# Tuning a minibinder against a Phaeodactylibacter protein

The target is a T9SS type A sorting domain-containing protein from Phaeodactylibacter xiamenensis.

Target sequence: WPNPAYRSVTLSLGAPLEAPAQARLMDGLGRAVRAWALPHGDTQHQLDVDGLPAGIYWLKIDGYPDAKRLMISR

Starting binder sequence: SPDTVNLNPGEENFSEEDIKGVAEIVKKYLYNEEKAREKAIEFLVKRRVARGQDEEEARRKLENDEDFEDMVADQLRKLRAQ

Folding the sequences together gives this model.
Amino acid sequence: WPNPAYRSVTLSLGAPLEAPAQARLMDGLGRAVRAWALPHGDTQHQLDVDGLPAGIYWLKIDGYPDAKRLMISR
Amino acid sequence: SPDTVNLNPGEENFSEEDIKGVAEIVKKYLYNEEKAREKAIEFLVKRRVARGQDEEEARRKLENDEDFEDMVADQLRKLRAQ
């Protein structure tokens, strides 16, 4: 880990969301660059990252205190 | 191909505030990487101690943290290019 993503990343949660939540993708400086609504009930969500420059990003999910590092390749 | 990101509650990592706070410090010491890194570690250690972690353990973990090293290197590169 890191594993580069190209067009999308699959978010796998340890448990299904009990309520809708938001995922936010931040660049290396902590600036939000993309966001997705995560429906409740699923443990896997497809997040589209197409069109973002290559580099290090941080994925923040509502209810999780820390961000997860994500590498995007082009 | 796409990858899977797994999130586990309670996993130690960096908060949004950690990332932004480190970026502000890197900006202040943009052309002195050693000082930027030192000050960023001091910032993060204070935050971890405020949450009850042992100071020396927090410092040791951050000094050996690959994600922290990548964060600072990326921030230096981006801010220097502006």
């Amino acid at each position: 880990w890191p594993n580069p993503a190209y067009r999308s990343v699959t978010l796998s949660l340890g448990a299904p969301l009990e309520a809708p939540a938001q995922a936010r993708l931040m660049d290396g400086l902590g600036r939000a660059v993309r966001a997705w609504a995560l429906p409740h009930g699923d443990t896997q969500h497809q997040l589209d990252v197409d069109g973002l420059p290559a580099g290090i990003y941080w994925l923040k999910i509502d209810g999780y205190p820390d961000a997860k590092r994500l590498m995007i390749s082009r | 191909s796409p990858d899977t990101v797994n999130l586990n509650p309670g996993e130690e990592n960096f908060s949004e505030e950690d990332i932004k706070g480190v970026a502000e410090i890197v900006k202040k010491y943009l052309y002195n990487e050693e000082k930027a890194r030192e000050k960023a570690i001091e910032f993060l250690v204070k935050r971890r101690v405020a949450r009850g972690q042992d100071e020396e353990e927090a410092r040791r973990k951050l000094e050996n943290d690959e994600d922290f090293e990548d964060m600072v290197a990326d921030q230096l590169r981006k801010l220097r290019a502006q």

All structures and binding effects described here come from prediction rather than measurement.

1. Consider D3I+E16D in the starting binder, our first working design. Is it predicted to raise, lower or preserve binding? Result: Lower it sharply. Originally, binder Asp3 makes a backbone hydrogen bond with target Thr10, while binder Glu16 forms a salt bridge with target Arg24 and rests against target Met26. The variant has no reliable pose, so neither mutation can be singled out, and both are dropped.

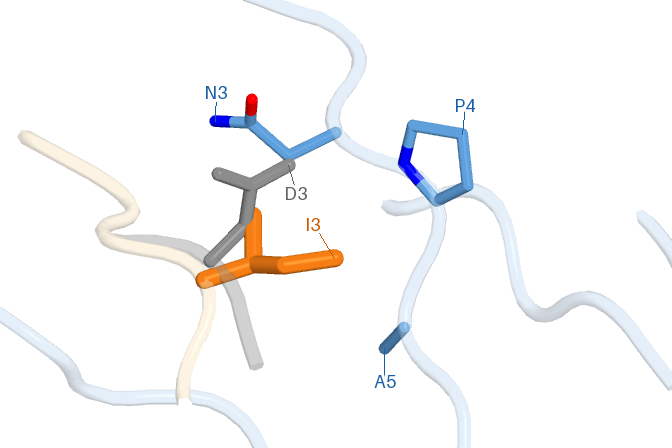
Binder mutation D3I near target Asn3, Pro4 and Ala5, with the old side chain gray, the new one orange and target residues blue. In every panel, a dashed line is a polar contact in that particular model; the description keeps to bonds found in a majority of the models.

2. What's N6T+I19M likely to do to binding? Result: Likely diminish it greatly. In the working design, Asn6 on the binder's strand hydrogen-bonds to target Ser12, and Ile19 in its first helix lies against target Trp58. The mutated binder cannot be placed with confidence, leaving the fate of those contacts unknown.

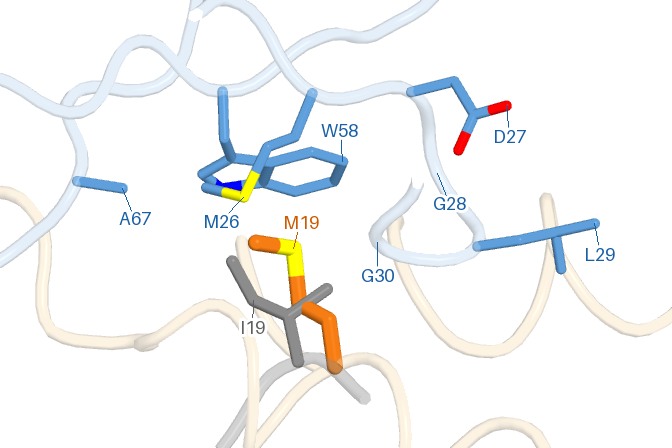
Binder mutation I19M among target Met26, Leu29, Trp58 and Ala67.

3. Assume E12N is introduced. Is binding predicted to drop? Result: No, it's predicted to stay about level. Binder Glu12, in a loop, only grazes target Asp66, and asparagine makes no lasting contact. There seems little here to lose, and the working design stands.

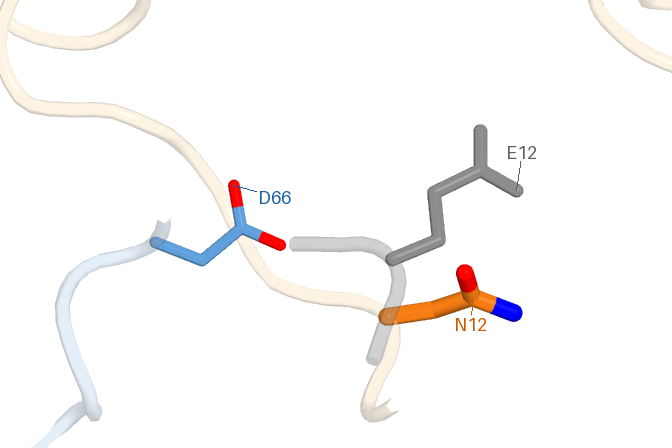
Binder mutation E12N beside target Asp66.

4. Compare the E16D variant with the working design: which is predicted to bind more tightly? Result: The working design, by far. Aspartate keeps both the salt bridge to target Arg24 and the contact with target Met26. Elsewhere, binder Asn13 gains a hydrogen bond to the backbone of target Ala67, while binder Asn6 loses its bond to target Ser12. The shorter side chain may strain the fit, but the contacts do not explain so large a loss.

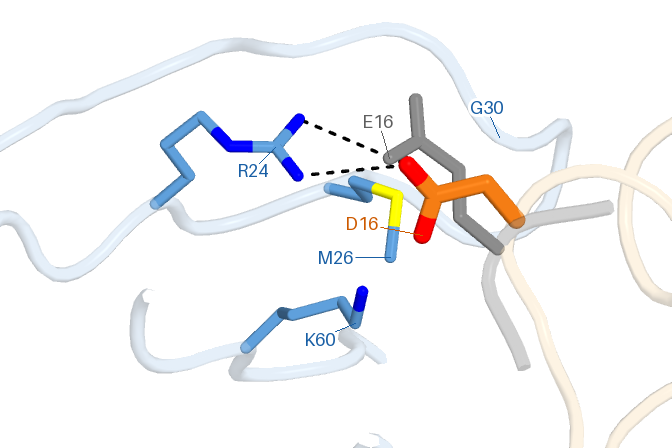
Binder mutation E16D with target Arg24, Met26, Gly30 and Lys60.

5. Consider D3E+I19M. Does it raise, lower or preserve predicted binding? Result: Lowers it severely. Binder Asp3 normally pairs with the backbone of target Thr10, and binder Ile19 meets target Trp58, but this variant yields no dependable pose. Both trials containing I19M fare badly, which casts suspicion on the flexible methionine without isolating it.

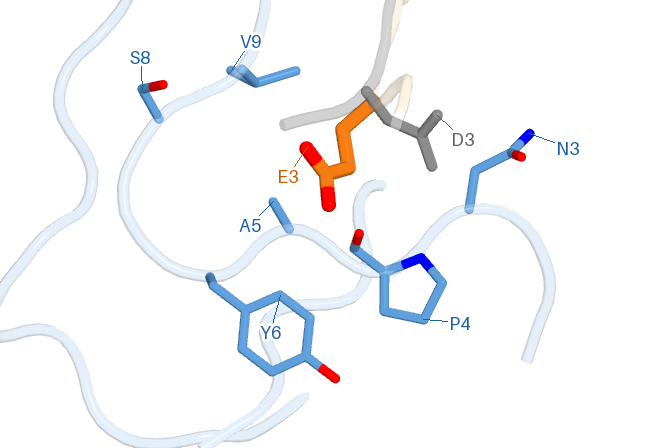
Binder mutation D3E near target Asn3, Tyr6, Ser8 and Val9.

6. What's N13G likely to do to binding? Result: Likely enhance it. Binder Asn13 leans on target Asp66 and hydrogen-bonds to it through the binder's backbone. Glycine gives up the packing and keeps the bond. Because glycine allows backbone angles that other residues resist, the loop may settle more comfortably. N13G joins the working design.

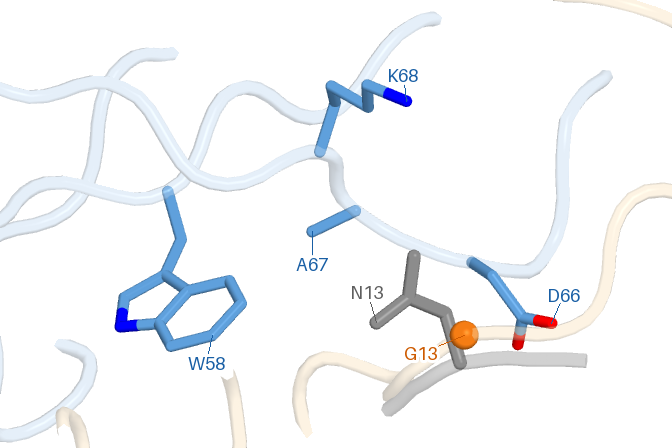
Binder mutation N13G with target Trp58, Asp66, Ala67 and Lys68.

7. Assume L7F+D74S is introduced. Is binding predicted to drop? Result: No, it's predicted to rise. On the binder's strand, Leu7 touches target Leu13, Ile61 and Tyr64. Phenylalanine keeps the backbone pairing and contacts target Leu11, Leu59, Ile61, Tyr64 and Lys68. In the binder's fourth helix, Ser74 sits against target Ile56 as aspartate did, while binder Asp70 and Lys78 gain packing against target Arg69 and Leu29, respectively. A better-filled hydrophobic pocket could be responsible, as could removing a charge beside a nonpolar residue. Both mutations are carried forward.

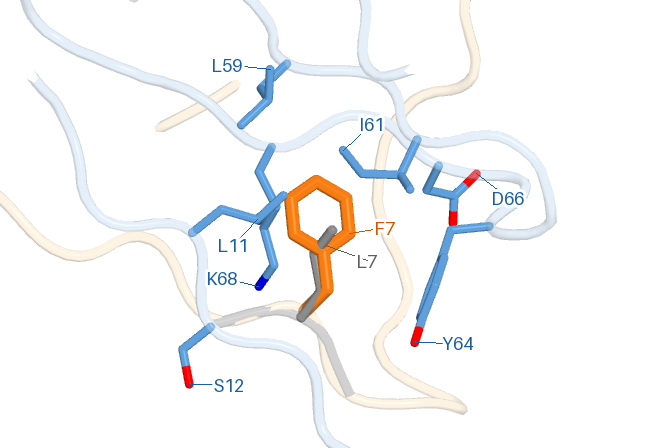
Binder mutation L7F among target Leu11, Leu59, Ile61, Tyr64 and Lys68.

8. Compare D3Q+N6T+F7M with the working design: which is expected to bind more tightly? Result: Neither; they look equivalent. Binder Gln3 adds contact with target Leu70 and a hydrogen bond to the backbone of target Met71, and binder Pro9 meets target Tyr64. However, binder Thr6 loses the hydrogen bonds to target Ser12 and Lys68, and binder Met7 misses target Leu59. Gains and losses may cancel, and nothing is kept.

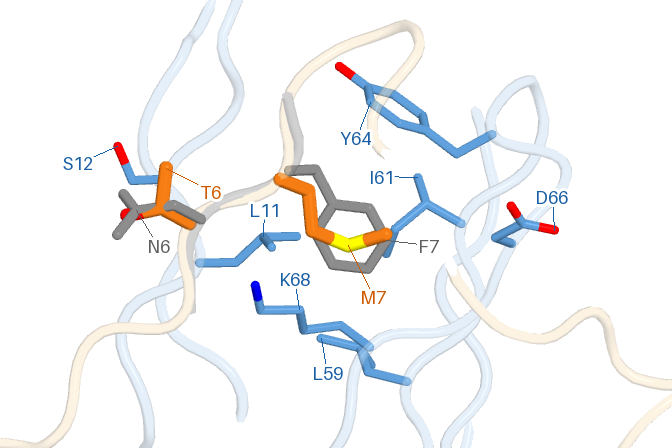
Binder mutations F7M+N6T with target Ser12, Leu59, Tyr64 and Lys68.

9. Consider F7I+D67N+Q82L. Is it predicted to raise, lower or preserve binding? Result: Lower it. Binder Ile7 falls short of target Leu59, although binder Pro9 picks up target Tyr64. Binder Asn67 trades a salt bridge with target Arg69 for a hydrogen bond, and the binder's last residue loses a faint contact with target Arg31. The smaller pocket residue and the missing charge are both plausible causes.

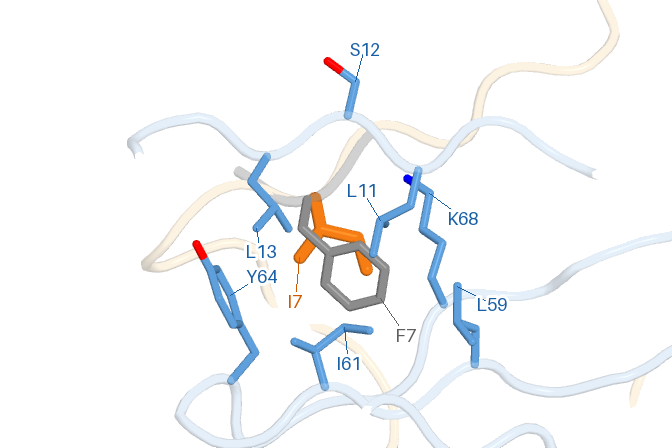
Binder mutation F7I among target Leu11, Leu59, Ile61 and Tyr64.

10. What's F14Y+A23F likely to do to binding? Result: Likely diminish it greatly. Phe14 in the binder's loop rests on target Trp58, and Ala23 in its first helix fits against target Leu29. Both replacements add bulk, so crowding is possible, but there is no trustworthy pose to check.

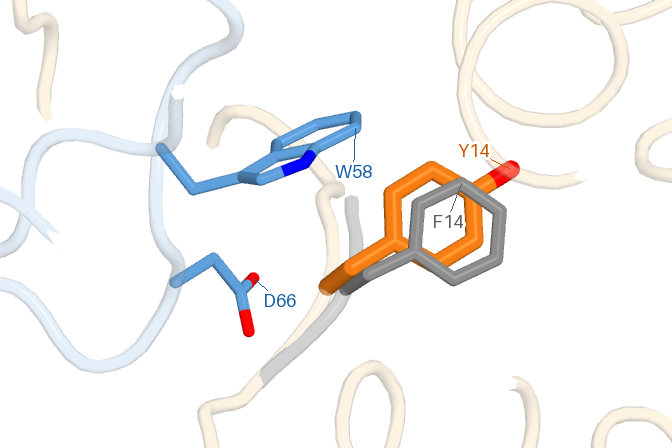
Binder mutation F14Y beside target Trp58 and Asp66.

11. Assume M71I+L79P is introduced. Is binding predicted to drop? Result: Yes, steeply. Met71 and Leu79, in the binder's fourth helix, cover target Trp58 and Leu29, respectively. No convincing complex emerges for the variant. Proline tends to disrupt helices and isoleucine branches close to the backbone, so either could disturb this face.

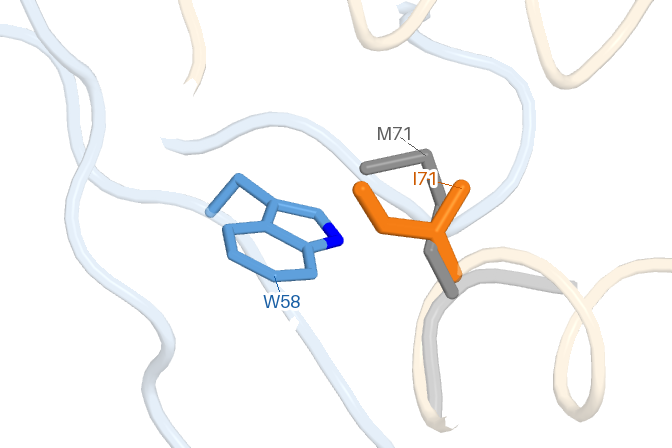
Binder mutation M71I beside target Trp58.

12. Compare F7I+E12N+F14A with the working design: which is predicted to bind more tightly? Result: The working design, by a wide margin. Binder Ile7 gains target Leu13 but loses target Leu59, Ile61 and the backbone bond to target Gly14, while binder Pro9 gains target Tyr64. Binder Asn12 stays peripheral, and binder Ala14 still touches target Trp58 and pairs with target Ala67. Poorer pocket filling may contribute, though the effects cannot be separated.

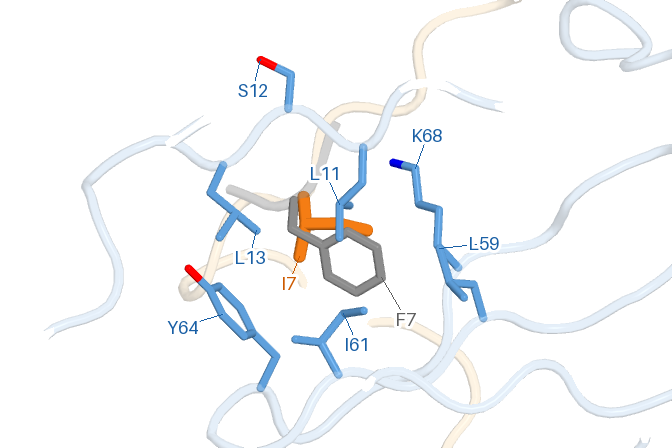
Binder mutation F7I with target Leu13, Leu59, Ile61 and Tyr64.

13. Consider F14A+E16V+K20L. Does it raise, lower or preserve predicted binding? Result: Lowers it sharply. Binder Ala14 and Leu20 retain contact with target Trp58 and Gly30, respectively. Binder Val16 touches target Met26 and Lys60 but cannot form the salt bridge to target Arg24, and binder Ala23 parts from target Leu29. This fits a need for glutamate's length and charge at binder position 16, without proving it.

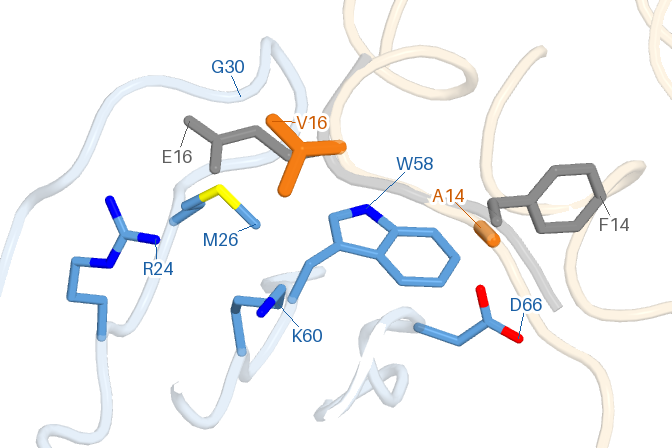
Binder mutations F14A+E16V with target Arg24, Met26, Trp58 and Lys60.

14. What's I19F+S74A+L79F likely to do to binding? Result: Likely weaken it severely. In the working design, these binder positions meet target Trp58, Ile56 and Leu29, respectively. Rigid rings may not fit where aliphatic side chains sat, but the variant's placement is too uncertain to tell.

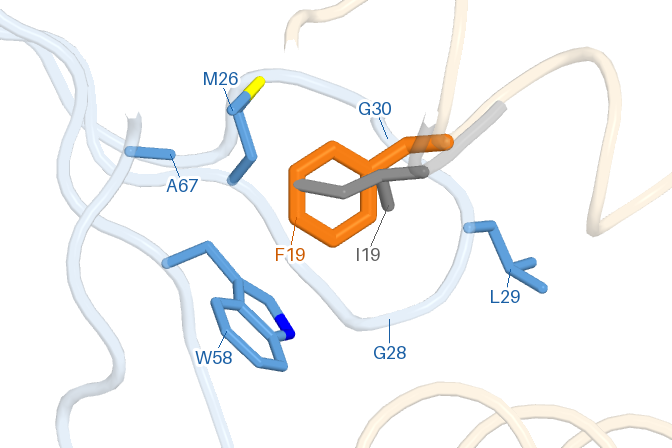
Binder mutation I19F among target Met26, Leu29, Trp58 and Ala67.

15. Assume T4A+V5Y is introduced. Is binding predicted to drop? Result: No, it's predicted to hold roughly steady. Binder Ala4 settles against target Thr10, and binder Tyr5 exchanges target Leu59 for target Pro2 and Leu70. Meanwhile, binder Asp3 and Phe7 lose their backbone bonds to target Thr10 and Gly14. Extra packing may offset poorer strand pairing, and the working design is unchanged.

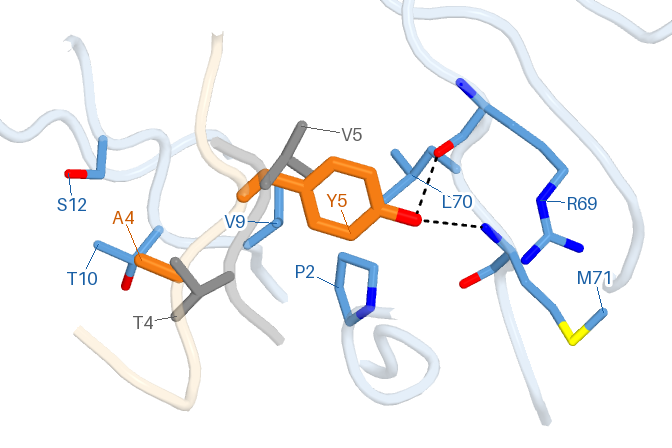
Binder mutations V5Y+T4A with target Pro2, Val9, Thr10 and Leu70.

16. Compare N6L+S15N+I19K with the working design: which is expected to bind more tightly? Result: The working design, by far. Binder Asn6 normally hydrogen-bonds to target Ser12 and Lys68, binder Ser15 skims target Pro65 and Asp66, and binder Ile19 lies against target Trp58. The variant has no credible pose. Burying lysine's charge could be costly, as could losing asparagine's polar side chain.

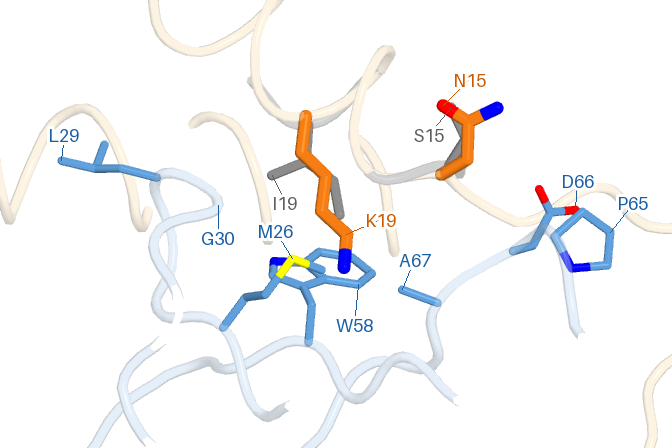
Binder mutations I19K+S15N, overlaid on the working design's pose, near target Met26, Trp58, Pro65 and Asp66.

17. Consider D3N+K39E+K78I. Is it predicted to raise, lower or preserve binding? Result: Raise it. Binder Asn3 keeps the backbone bond to target Thr10, and binder position 39, in the second helix, has no stable target contact before or after. Binder Lys78 forms a salt bridge with target Asp27 and touches target Leu29, but also sits near the positive target Arg31. Isoleucine gives up that bridge, removes the like-charge encounter and nestles against target Gly28 and Leu29. That trade is a plausible explanation, though it is never tested alone. All three mutations enter the working design.

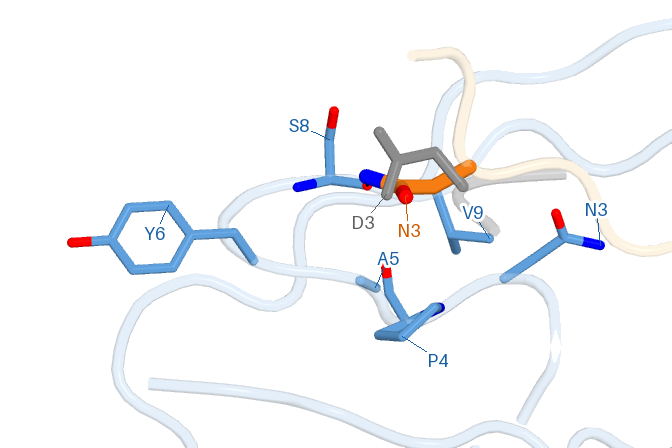
Binder mutation D3N near target Asn3, Tyr6, Ser8 and Val9.

18. What's F14K+E66Y likely to do to binding? Result: Likely next to nothing. Binder Lys14 loses contact with target Trp58 but keeps the backbone bond to target Ala67. Binder position 66 still only brushes target Arg69, and binder Phe7 loses a contact with target Leu13. The ring at binder position 14 appears dispensable in this combination. Neither mutation is kept.

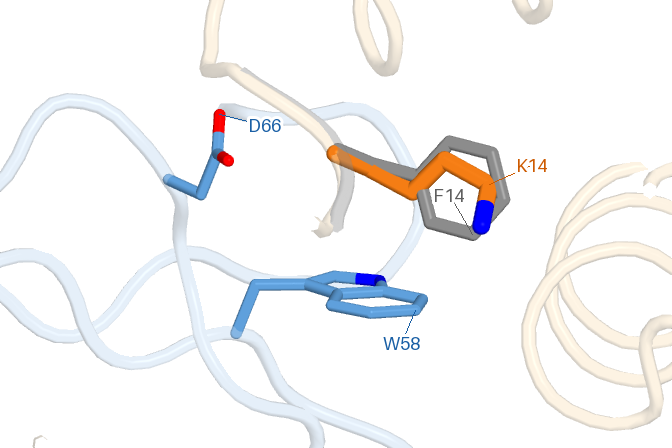
Binder mutation F14K beside target Trp58 and Asp66.

19. Assume G13Y+S15H+E16Y is introduced. Is binding predicted to drop? Result: Yes, heavily. The binder loses the glycine bonded to target Asp66, a peripheral serine and the glutamate paired with target Arg24. No reliable pose results, but the earlier single mutations suggest that binder positions 13 and 16 are both sensitive.

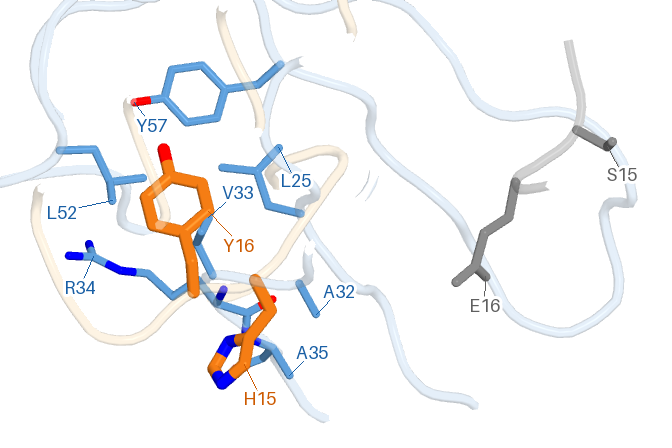
Binder mutations E16Y+S15H, overlaid on the working design's pose, with target Leu25, Arg34, Leu52 and Tyr57.

The best design overall carries D3N+L7F+N13G+K39E+D74S+K78I. It is predicted to bind far better than the starting binder, with a confidently modelled interface.

Final binder sequence: SPNTVNFNPGEEGFSEEDIKGVAEIVKKYLYNEEKAREEAIEFLVKRRVARGQDEEEARRKLENDEDFEDMVASQLRILRAQ

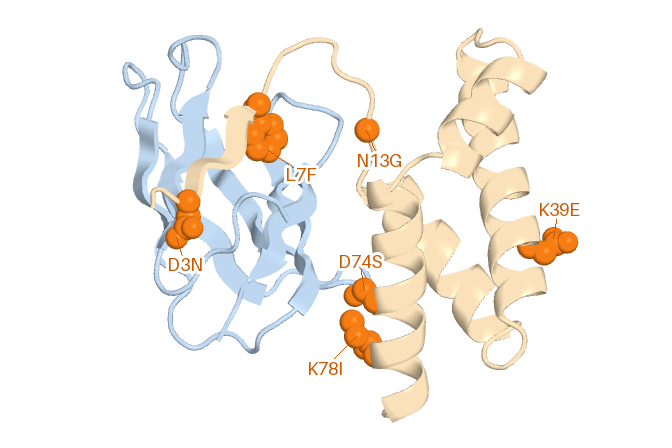
The whole final complex, with the target pale blue, the binder pale orange and side chains that differ from the start as orange spheres.

So what does this target want? The predictions favor a binder strand whose positions 3, 5 and 7 pair with the backbone of target Thr10, Ser12 and Gly14. Binder position 7 suits a large hydrophobic side chain facing target Leu11, Leu59, Ile61 and Tyr64. Phenylalanine features in the best design, methionine is tolerated in one combination, and isoleucine appears only in poorer variants. In the binder's loop, glycine is favored at 13, while the backbone bond at 14 may matter more than the ring.

On the binder's helices, the predictions favor glutamate at 16 opposite target Arg24, where even aspartate fares much worse. The best design also keeps binder Asp67 and Asp70 beside target Arg69, binder Ile19 and Met71 on target Trp58, and a small, neutral binder Ser74 against target Ile56. Binder Ala23, Gln75, Ile78 and Leu79 give target Leu29 a largely nonpolar cover.

The clearest thing to avoid is shortening binder Glu16. On the less direct evidence of combined mutations, the predictions also discourage replacing binder Ile19, adding rings at binder positions 23 or 79, putting proline in the fourth helix, and leaving a positive charge beside target Arg31.